# Antibody Fv variants against the pydA carrier domain

The starting design was an antibody Fv that sat against a largely helical face of the carrier domain of the hybrid PKS-NRPS synthetase pydA from Acremonium sp. All structures and binding effects described here were predicted by computation, and none was measured experimentally.

Target sequence: TQLTEAESELAQIWKDVLPQQLQEVHLIDGASDFFQVGGNSMLLIELRRLVASRLQVDIPLLRLFESSTLGAMAAVIQDLS

Starting design: VH: QVQLQESGPGLVKPSETLSLTCTVSGFSINDNNWHWVRQAPGKGLEWLGVIEKSGSTYYNTPFTSRLTISVDTSKNQFSLKLSSVTAADTAVYYCARQFFGYFPHWGQGTLVTVSS VL: EIVLTQSPDFQSVTPKEKVTITCRASQSIGENLHWYQQKPDQSPKLLIKHASRLESGIPSRFSGSGSGTDFTLTINSLEAEDAATYYCQQASRYSNTFGQGTKLEIK

Predicted starting complex, target first:
């Protein structure tokens, strides 16, 4: 359950965006899916804004939607960084 | 364990080219963005430039005509060449890995003196 | 170009005291401000990333705050080993900037 370097950066943003039930989220790992753990389209928009502001990566919303697990999303964001 | 190690001549004559290599272990050279930063004796840190995983390079404005950064994938190394050096180029040169804007990994630094 | 201006340039400090170092950016950079410690003859060492996130292995007496243009590095209860030069740094897509540095010495 070790997070990669990129997953660790992104997990902080997920915690800020997702509902409070993820406060127990030692359970988030690379296979966790944003939409399965409480995310939705409005929260994905907020996620994109935070990725742009905190990580300085401007990623299209569709790319985030298509790569919705922590691992896949982190990999796409890292590749564009 | 990640390690970056600078190597190259410690003494370079004025007007010649300063050439340094950074050998990287613990990361693939092609998956990361690699920077050179220098520090003149008693002075602050000065960013020189980057070679990105894409192969694109960006150089700090004062160095655009003199600086080349390149990669050797087979040796897992990246290099700096600074042409037409003067005494003002005397500094400790660091290689560094950038991750989401910050530099978590630095080489130990190598002093290059420009002198006749 | 984004210019980072640190204050003060130099500070002589007493152990156990609280120390505050500031960094001002010439335009808004959000939270994209990082802090480093450098001791004589050593490489810079990352302390704080993204304005306020403490790097793993860094003592909790270090903290960072701020967003936009004004940022602060705080050392609560200074230790003798904290005597060093401190730099703030920002990254834009094509450029990186360091502040001029703040040197802390022990009284």
């Amino acid at each position: 359950t070790q997070l990669t370097e990129a997953e660790s950066e992104l997990a902080q943003i997920w915690k800020d965006v997702l509902p409070q039930q993820l406060q127990e989220v030692h359970l988030i790992d690379g296979a966790s899916d944003f939409f399965q753990v409480g995310g939705n389209s409005m929260l994905l928009i907020e996620l994109r804004r935070l990725v742009a502001s905190r990580l300085q990566v401007d990623i299209p919303l569709l790319r985030l939607f298509e790569s919705s697990t922590l691992g896949a999303m982190a990999a796409v964001i890292q590749d564009l960084s | 364990q990640v390690q970056l190690q600078e190597s190259g001549p410690g003494l370079v004559k004025p007007s010649e080219t300063l050439s340094l290599t950074c050998t990287v272990s613990g990361f693939s050279i092609n998956d990361n963005n690699w920077h050179w930063v220098r520090q003149a004796p008693g002075k602050g840190l000065e960013w020189l430039g980057v070679i990105e995983k894409s192969g694109s390079t960006y150089y700090n404005t004062p160095f655009t005509s003199r600086l080349t950064i390149s990669v050797d994938t087979s040796k897992n190394q990246f290099s700096l060449k600074l042409s037409s050096v003067t005494a003002a180029d005397t500094a400790v040169y660091y290689c560094a890995r950038q991750f989401f804007g910050y530099f978590p990994h630095w080489g130990q630094g190598t002093l290059v003196t420009v002198s006749s | 170009e984004i210019v980072l201006t640190q204050s003060p340039d130099f500070q002589s400090v007493t152990p156990k005291e609280k120390v505050t170092i500031t960094c001002r950016a010439s335009q808004s950079i959000g939270e994209n401000l990082h802090w480093y410690q450098q001791k004589p003859d050593q490489s810079p060492k990352l302390l704080i990333k993204h304005a306020s996130r403490l790097e793993s292995g860094i003592p909790s007496r270090f903290s960072g705050s701020g967003s936009g243009t004004d940022f602060t590095l705080t050392i609560n209860s200074l230790e003798a080993e904290d005597a060093a030069t401190y730099y703030c740094q920002q990254a834009s897509r094509y450029s990186n900037t360091f502040g001029q540095g703040t040197k802390l010495e022990i009284k």

Binder residues carry H: (heavy chain) or L: (light chain), and target residues have no prefix. Numbering is sequential along each chain and follows no antibody scheme.

CDR-H3 lay at the centre of the interface. H:Arg97 formed a salt bridge with Glu5, H:Phe99 rested on Glu5, Ala6 and Gln78, H:Phe100 reached a patch around Leu55 and Ile77, and H:Tyr102 hydrogen-bonded to Glu9. From CDR-H2, H:Lys53 bonded to the Gln78 backbone. In the light chain, L:His50 and L:Arg53 also engaged Glu9, L:Glu31 paired with Arg54, and L:Asn32 and L:Ala91 met Gln56.

Each trial was built on and compared with the baseline, the best design up to that point.

## Trials

Trial 1. H:arginine 97, the salt-bridge partner of Glu5, was changed to lysine. The variant scored far below the baseline and could not be placed reliably on the target. Since the positive charge was preserved, arginine's reach or its forked hydrogen-bonding group probably mattered.

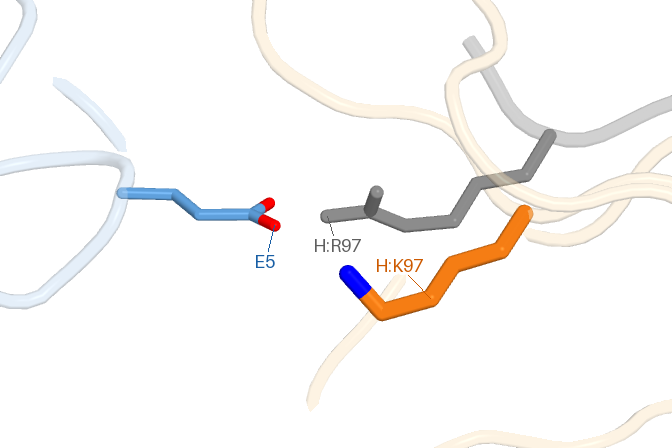
H:arginine 97 to lysine beside Glu5, with the old side chain gray, the new one orange and the target blue. Only one of the repeated predictions is pictured each time, with dashes for its possible hydrogen bonds; the text counts only contacts that most of the models share.

Trial 2. H:glycine 101, with no stable contact, went to threonine, and L:arginine 53, which paired with Glu9 and touched Gln12 from CDR-L2, went to tyrosine. The predicted effect was positive, and both changes entered the baseline. H:Thr101 lay against Gln56, while L:Tyr53 covered Gln12 and Arg54 and hydrogen-bonded to Asp16. L:His50 gained contact with Arg54, though L:Asn32 and L:Ala91 lost their hydrogen bonds to the target. Broader packing may have outweighed the lost polar contacts, but neither change was tested alone.

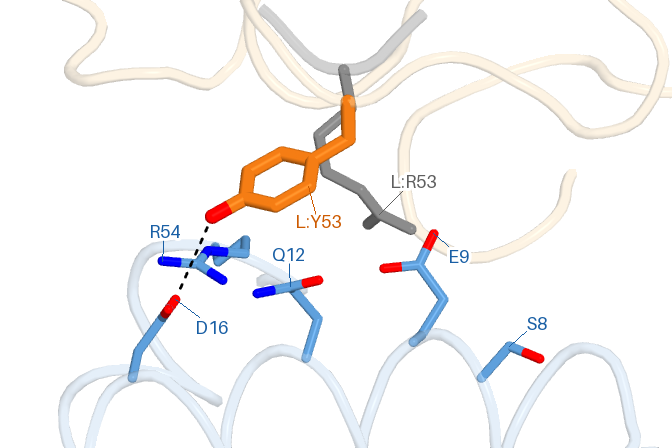
L:arginine 53 to tyrosine, with Glu9, Gln12, Asp16 and Arg54.

Trial 3. L:histidine 50 in CDR-L2, hydrogen-bonded to Glu9 and lying against Arg54, was changed to arginine. The modelled interaction got much weaker. L:Arg50 made a salt bridge with Glu9 and a hydrogen bond to Gln12, but Arg54 lost its contacts with L:Glu31 and L:Tyr53. A long cation next to the target's own arginine may have disturbed more than it added.

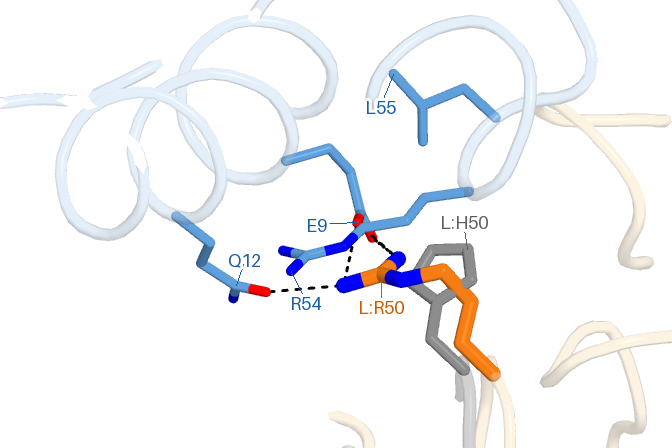
L:histidine 50 to arginine among Glu9, Gln12, Arg54 and Leu55.

Trial 4. Changing H:arginine 97 to glutamate reversed the charge that paired with Glu5. This design scored below the baseline. H:Glu97 kept no lasting contact, as might be expected of one acid facing another. The contacts did not explain why lysine had fared worse still.

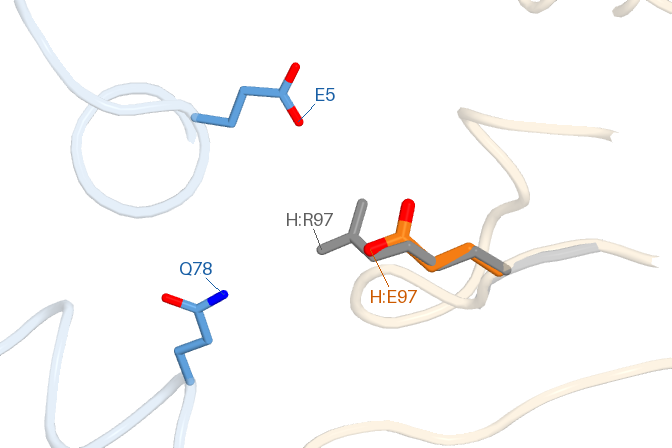
H:arginine 97 to glutamate, with Glu5 and Gln78.

Trial 5. H:asparagine 30 in CDR-H1, which had no regular partner, went to serine, and H:tyrosine 102, which touched and hydrogen-bonded to Glu9, went to valine. The modelled interaction got stronger, and both changes were kept. Neither new residue engaged the target, but framework residue L:Lys49 now met Glu9, and the salt bridge from L:Glu31 to Arg54 disappeared. Removing the ring may have made room around Glu9, although the serine's share was unknown.

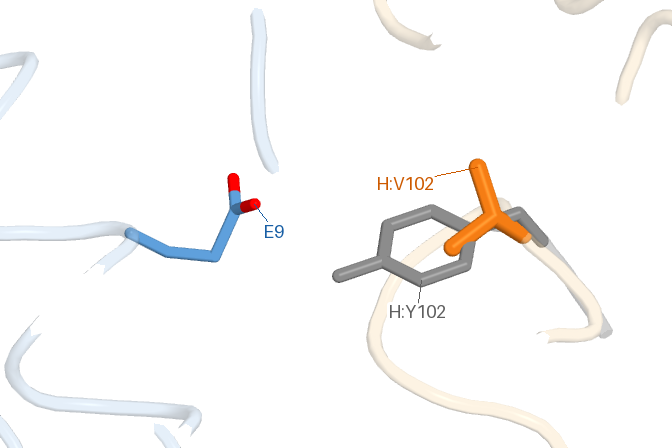
H:tyrosine 102 to valine near Glu9.

Trial 6. H:phenylalanine 27, which only grazed Glu5, was changed to leucine, and H:phenylalanine 100 to asparagine. The latter ring had nestled among Glu9, Leu55, Val57, Ile77, Gln78 and Ser81. The predicted effect was strongly negative, and no dependable binding arrangement emerged. A small polar amide would plausibly cover this partly hydrophobic patch poorly, though the leucine could also have contributed.

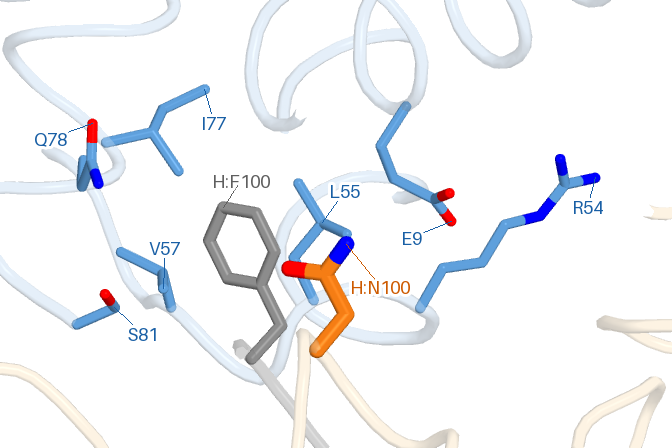
H:phenylalanine 100 to asparagine, with target residues including Leu55, Val57 and Ile77.

Trial 7. H:arginine 97 went to histidine and H:phenylalanine 100 to leucine, replacing the partners of Glu5 and of the Leu55 patch. The pair scored far below the baseline, with its position on the target uncertain. Histidine is shorter than arginine and mostly neutral, and leucine lacks the ring's broad face, so either could have been responsible.

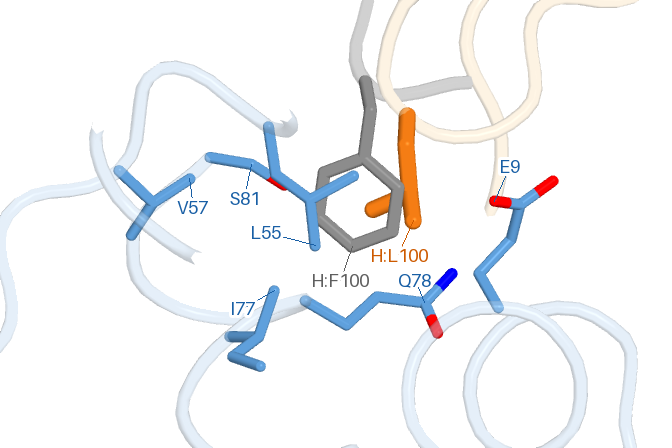
H:phenylalanine 100 to leucine, with Glu9, Leu55, Val57, Ile77, Gln78 and Ser81.

Trial 8. L:histidine 50, still bonded to Glu9 and touching Arg54, was changed to tryptophan. The modelled interaction became far weaker. The larger ring pressed against Glu9, Arg54 and Leu55 and bonded to the Arg54 backbone. However, Glu9 lost its hydrogen bond from this position and its contact with H:Phe100, and ended up near the like-charged L:Glu55. The extra bulk seemed to upset the arrangement around Glu9.

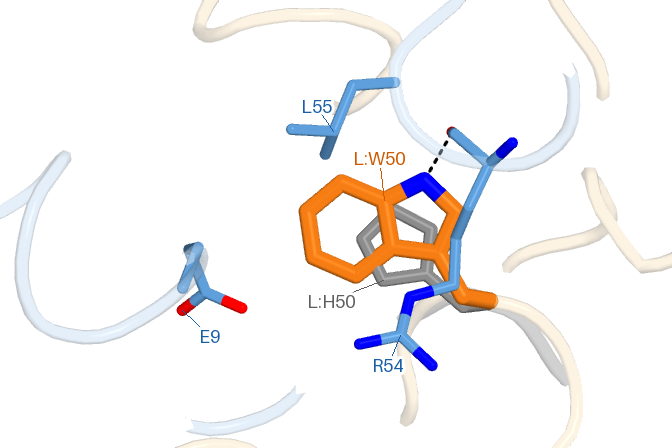
L:histidine 50 to tryptophan beside Glu9, Arg54 and Leu55.

Trial 9. L:isoleucine 29, with no consistent contact, went to valine, and L:tyrosine 53 to threonine. The tyrosine had lain across Gln12 and Arg54, hydrogen-bonding to Asp16 and Arg54. The predicted effect was negative. L:Val29 remained unengaged, and L:Thr53 merely brushed Gln12, apparently too short to reach the other partners.

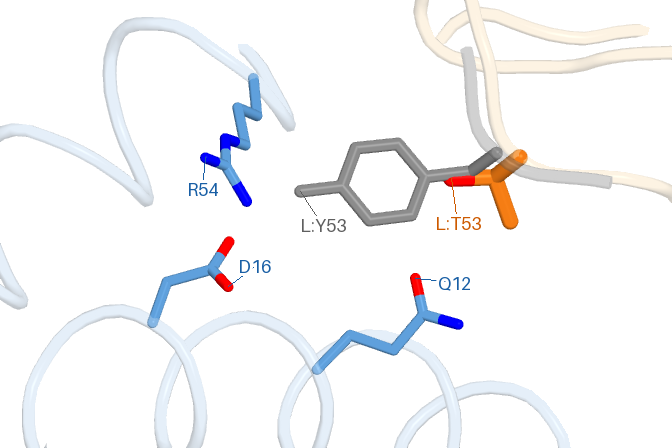
L:tyrosine 53 to threonine, with Gln12, Asp16 and Arg54.

Trial 10. H:lysine 53, bonded to the backbones of Gln78, Asp79 and Ser81, was changed to leucine. H:phenylalanine 99, resting on Glu5, Ala6 and Glu9, was changed to tyrosine. The result scored far below the baseline and gave no trustworthy pose. Leucine's side chain cannot donate hydrogen bonds, and tyrosine adds a hydroxyl to a packing surface, but this trial could not separate those possible costs.

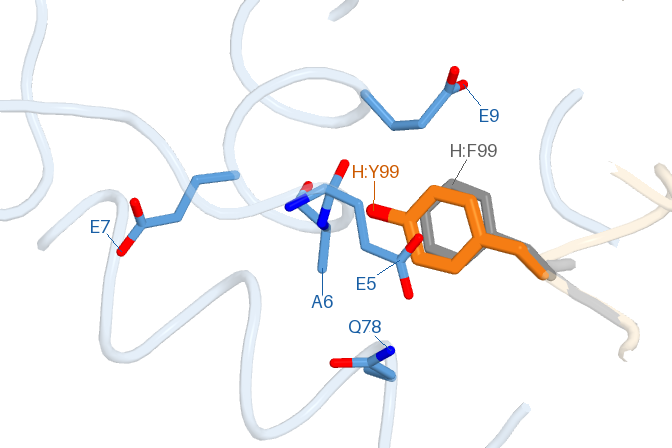
H:phenylalanine 99 to tyrosine, laid onto the earlier design's pose, with Glu5, Ala6, Glu7, Glu9 and Gln78.

Trial 11. H:glutamine 98, which had no stable contact, went to serine, and L:tyrosine 53, the partner of Gln12, Asp16 and Arg54, went to threonine. The modelled interaction weakened greatly. H:Ser98 found no partner and L:Thr53 hardly reached Gln12. L:Glu31 regained Arg54, but H:Lys53 lost its bonds to Asp79 and Ser81, suggesting a shift in how the heavy chain sat.

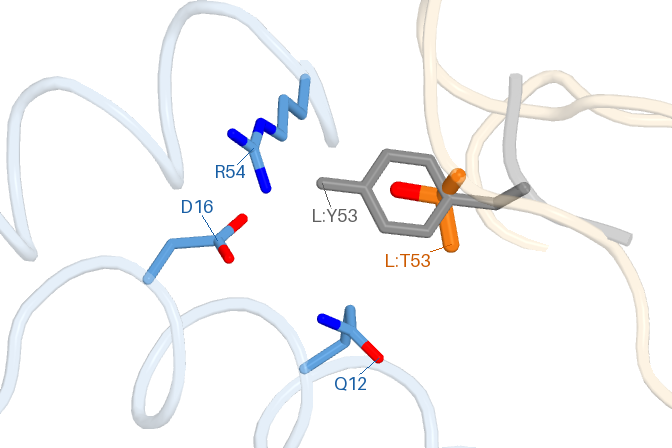
L:tyrosine 53 to threonine, facing Gln12, Asp16 and Arg54.

Trial 12. L:tyrosine 53, with those same partners, was changed to threonine alone. It scored below the baseline. The threonine held no steady contact, and a restored salt bridge from L:Glu31 to Arg54 did not compensate. By comparison, the valine in trial 9 probably mattered little, while the serine in trial 11 probably added harm, perhaps by altering the shape of CDR-H3.

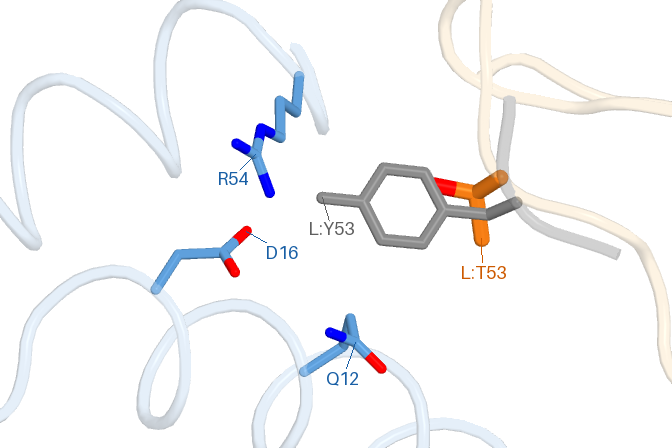
Gln12, Asp16 and Arg54 around the change of L:tyrosine 53 to threonine.

Trial 13. The only change was H:phenylalanine 99 to tyrosine, at the ring that lay on Glu5, Ala6 and Glu9. The predicted effect was large and negative, and the complex could not be modelled with confidence. One added hydroxyl was enough, suggesting that the site lacked either room or a bonding partner for it.

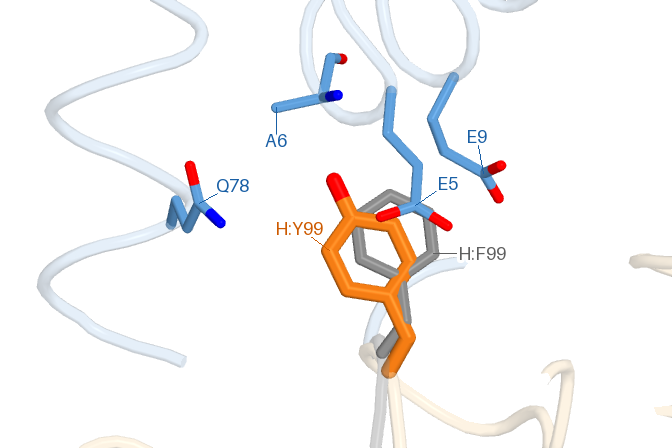
H:phenylalanine 99 to tyrosine, with Glu5, Ala6, Glu9 and Gln78.

Trial 14. L:alanine 91 in CDR-L3, by then without a lasting contact, was changed to histidine. The variant scored far above the baseline and replaced it. L:His91 hydrogen-bonded to Gln56 through its own backbone, and H:Thr101 gained contact with Leu55. Alanine had made such a bond in the starting design, so the larger side chain may have helped indirectly, by bracing the neighbouring loops.

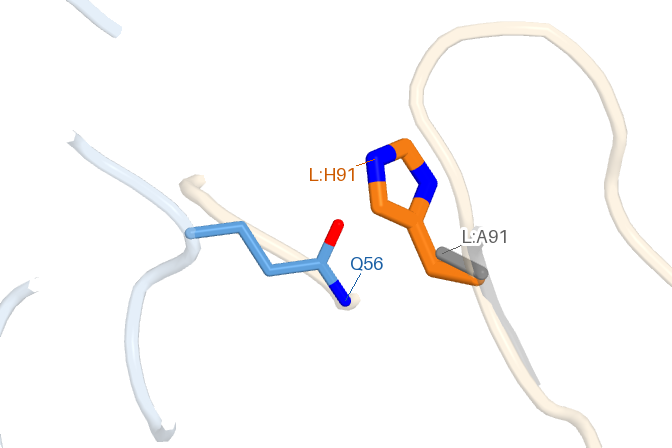
L:alanine 91 to histidine beside Gln56.

Trial 15. H:threonine 101, against Leu55 and Gln56, went to leucine, and L:histidine 50, which met Glu9 and Arg54, went to tyrosine. A much weaker modelled interaction followed. H:Leu101 kept the same neighbours, while L:Tyr50 touched Glu9, Arg54 and Leu55 without hydrogen-bonding to Glu9. The bond from L:His91 to Gln56 also vanished. Crowding at L:Tyr50 would fit the earlier results at that position, though the leucine's effect was not isolated.

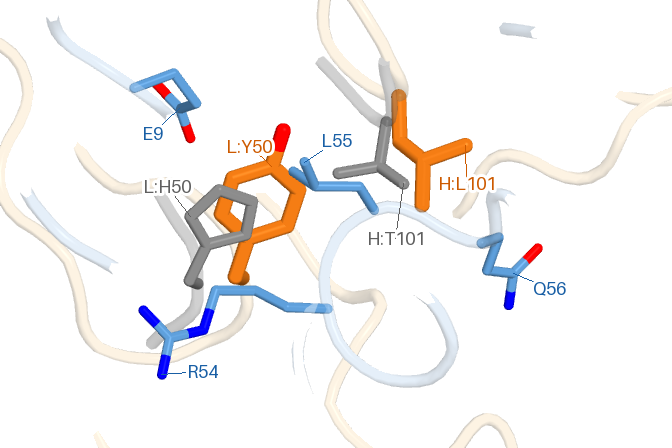
L:histidine 50 to tyrosine and H:threonine 101 to leucine, with Glu9, Arg54, Leu55 and Gln56.

Trial 16. H:arginine 97, paired with Glu5, was changed to asparagine, and L:histidine 91, bonded to Gln56, to serine. The predicted effect was strongly negative. H:Asn97 lost hold of Glu5, L:Ser91 only skimmed Gln56, and L:Tyr53 no longer packed against Arg54, which paired with L:Glu31 again. Both changes removed polar anchors, and both may have contributed.

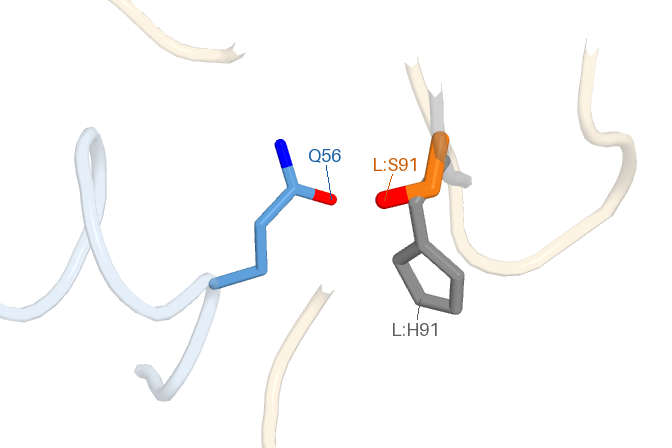
L:histidine 91 to serine near Gln56.

## Final design

The best design came from trial 14 and scored far above the start, with a confidently predicted interface. Its changed residues were H:Ser30, H:Thr101, H:Val102, L:Tyr53 and L:His91.

Final sequence: VH: QVQLQESGPGLVKPSETLSLTCTVSGFSISDNNWHWVRQAPGKGLEWLGVIEKSGSTYYNTPFTSRLTISVDTSKNQFSLKLSSVTAADTAVYYCARQFFTVFPHWGQGTLVTVSS VL: EIVLTQSPDFQSVTPKEKVTITCRASQSIGENLHWYQQKPDQSPKLLIKHASYLESGIPSRFSGSGSGTDFTLTINSLEAEDAATYYCQQHSRYSNTFGQGTKLEIK

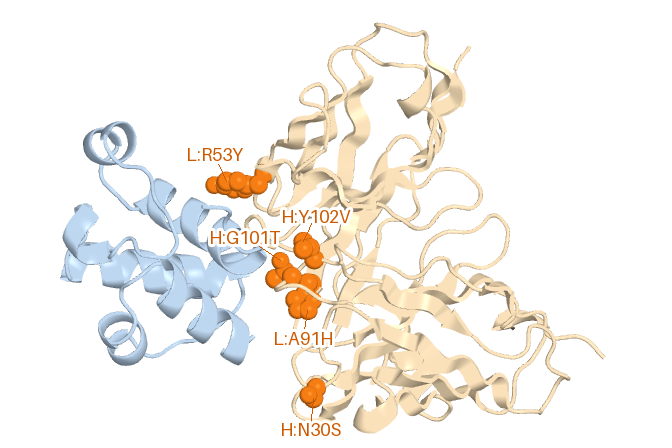
The whole final complex, with the target pale blue, the binder pale orange and side chains that differ from the start as orange spheres.

## What the target wanted from a binder

The predictions favored a CDR-H3 core of arginine at H:97 for Glu5, phenylalanine at H:99 over Ala6, and phenylalanine at H:100 on Leu55, Val57 and Ile77. In the light chain they favored histidine at L:50, bonding to Glu9 alongside the salt bridge from L:Lys49, tyrosine at L:53 to span Gln12, Asp16 and Arg54, and histidine at L:91 beside Gln56. H:Lys53 donated hydrogen bonds to the target's C-terminal backbone, and compact H:Thr101 covered Leu55 and Gln56. Those two positions, like H:100, were varied only alongside other changes.

The predictions argued against replacing H:Arg97, even with lysine, adding a hydroxyl to H:Phe99, enlarging L:His50 or shortening L:Tyr53. Side-chain size and shape appeared to matter at least as much as matching the target's charges.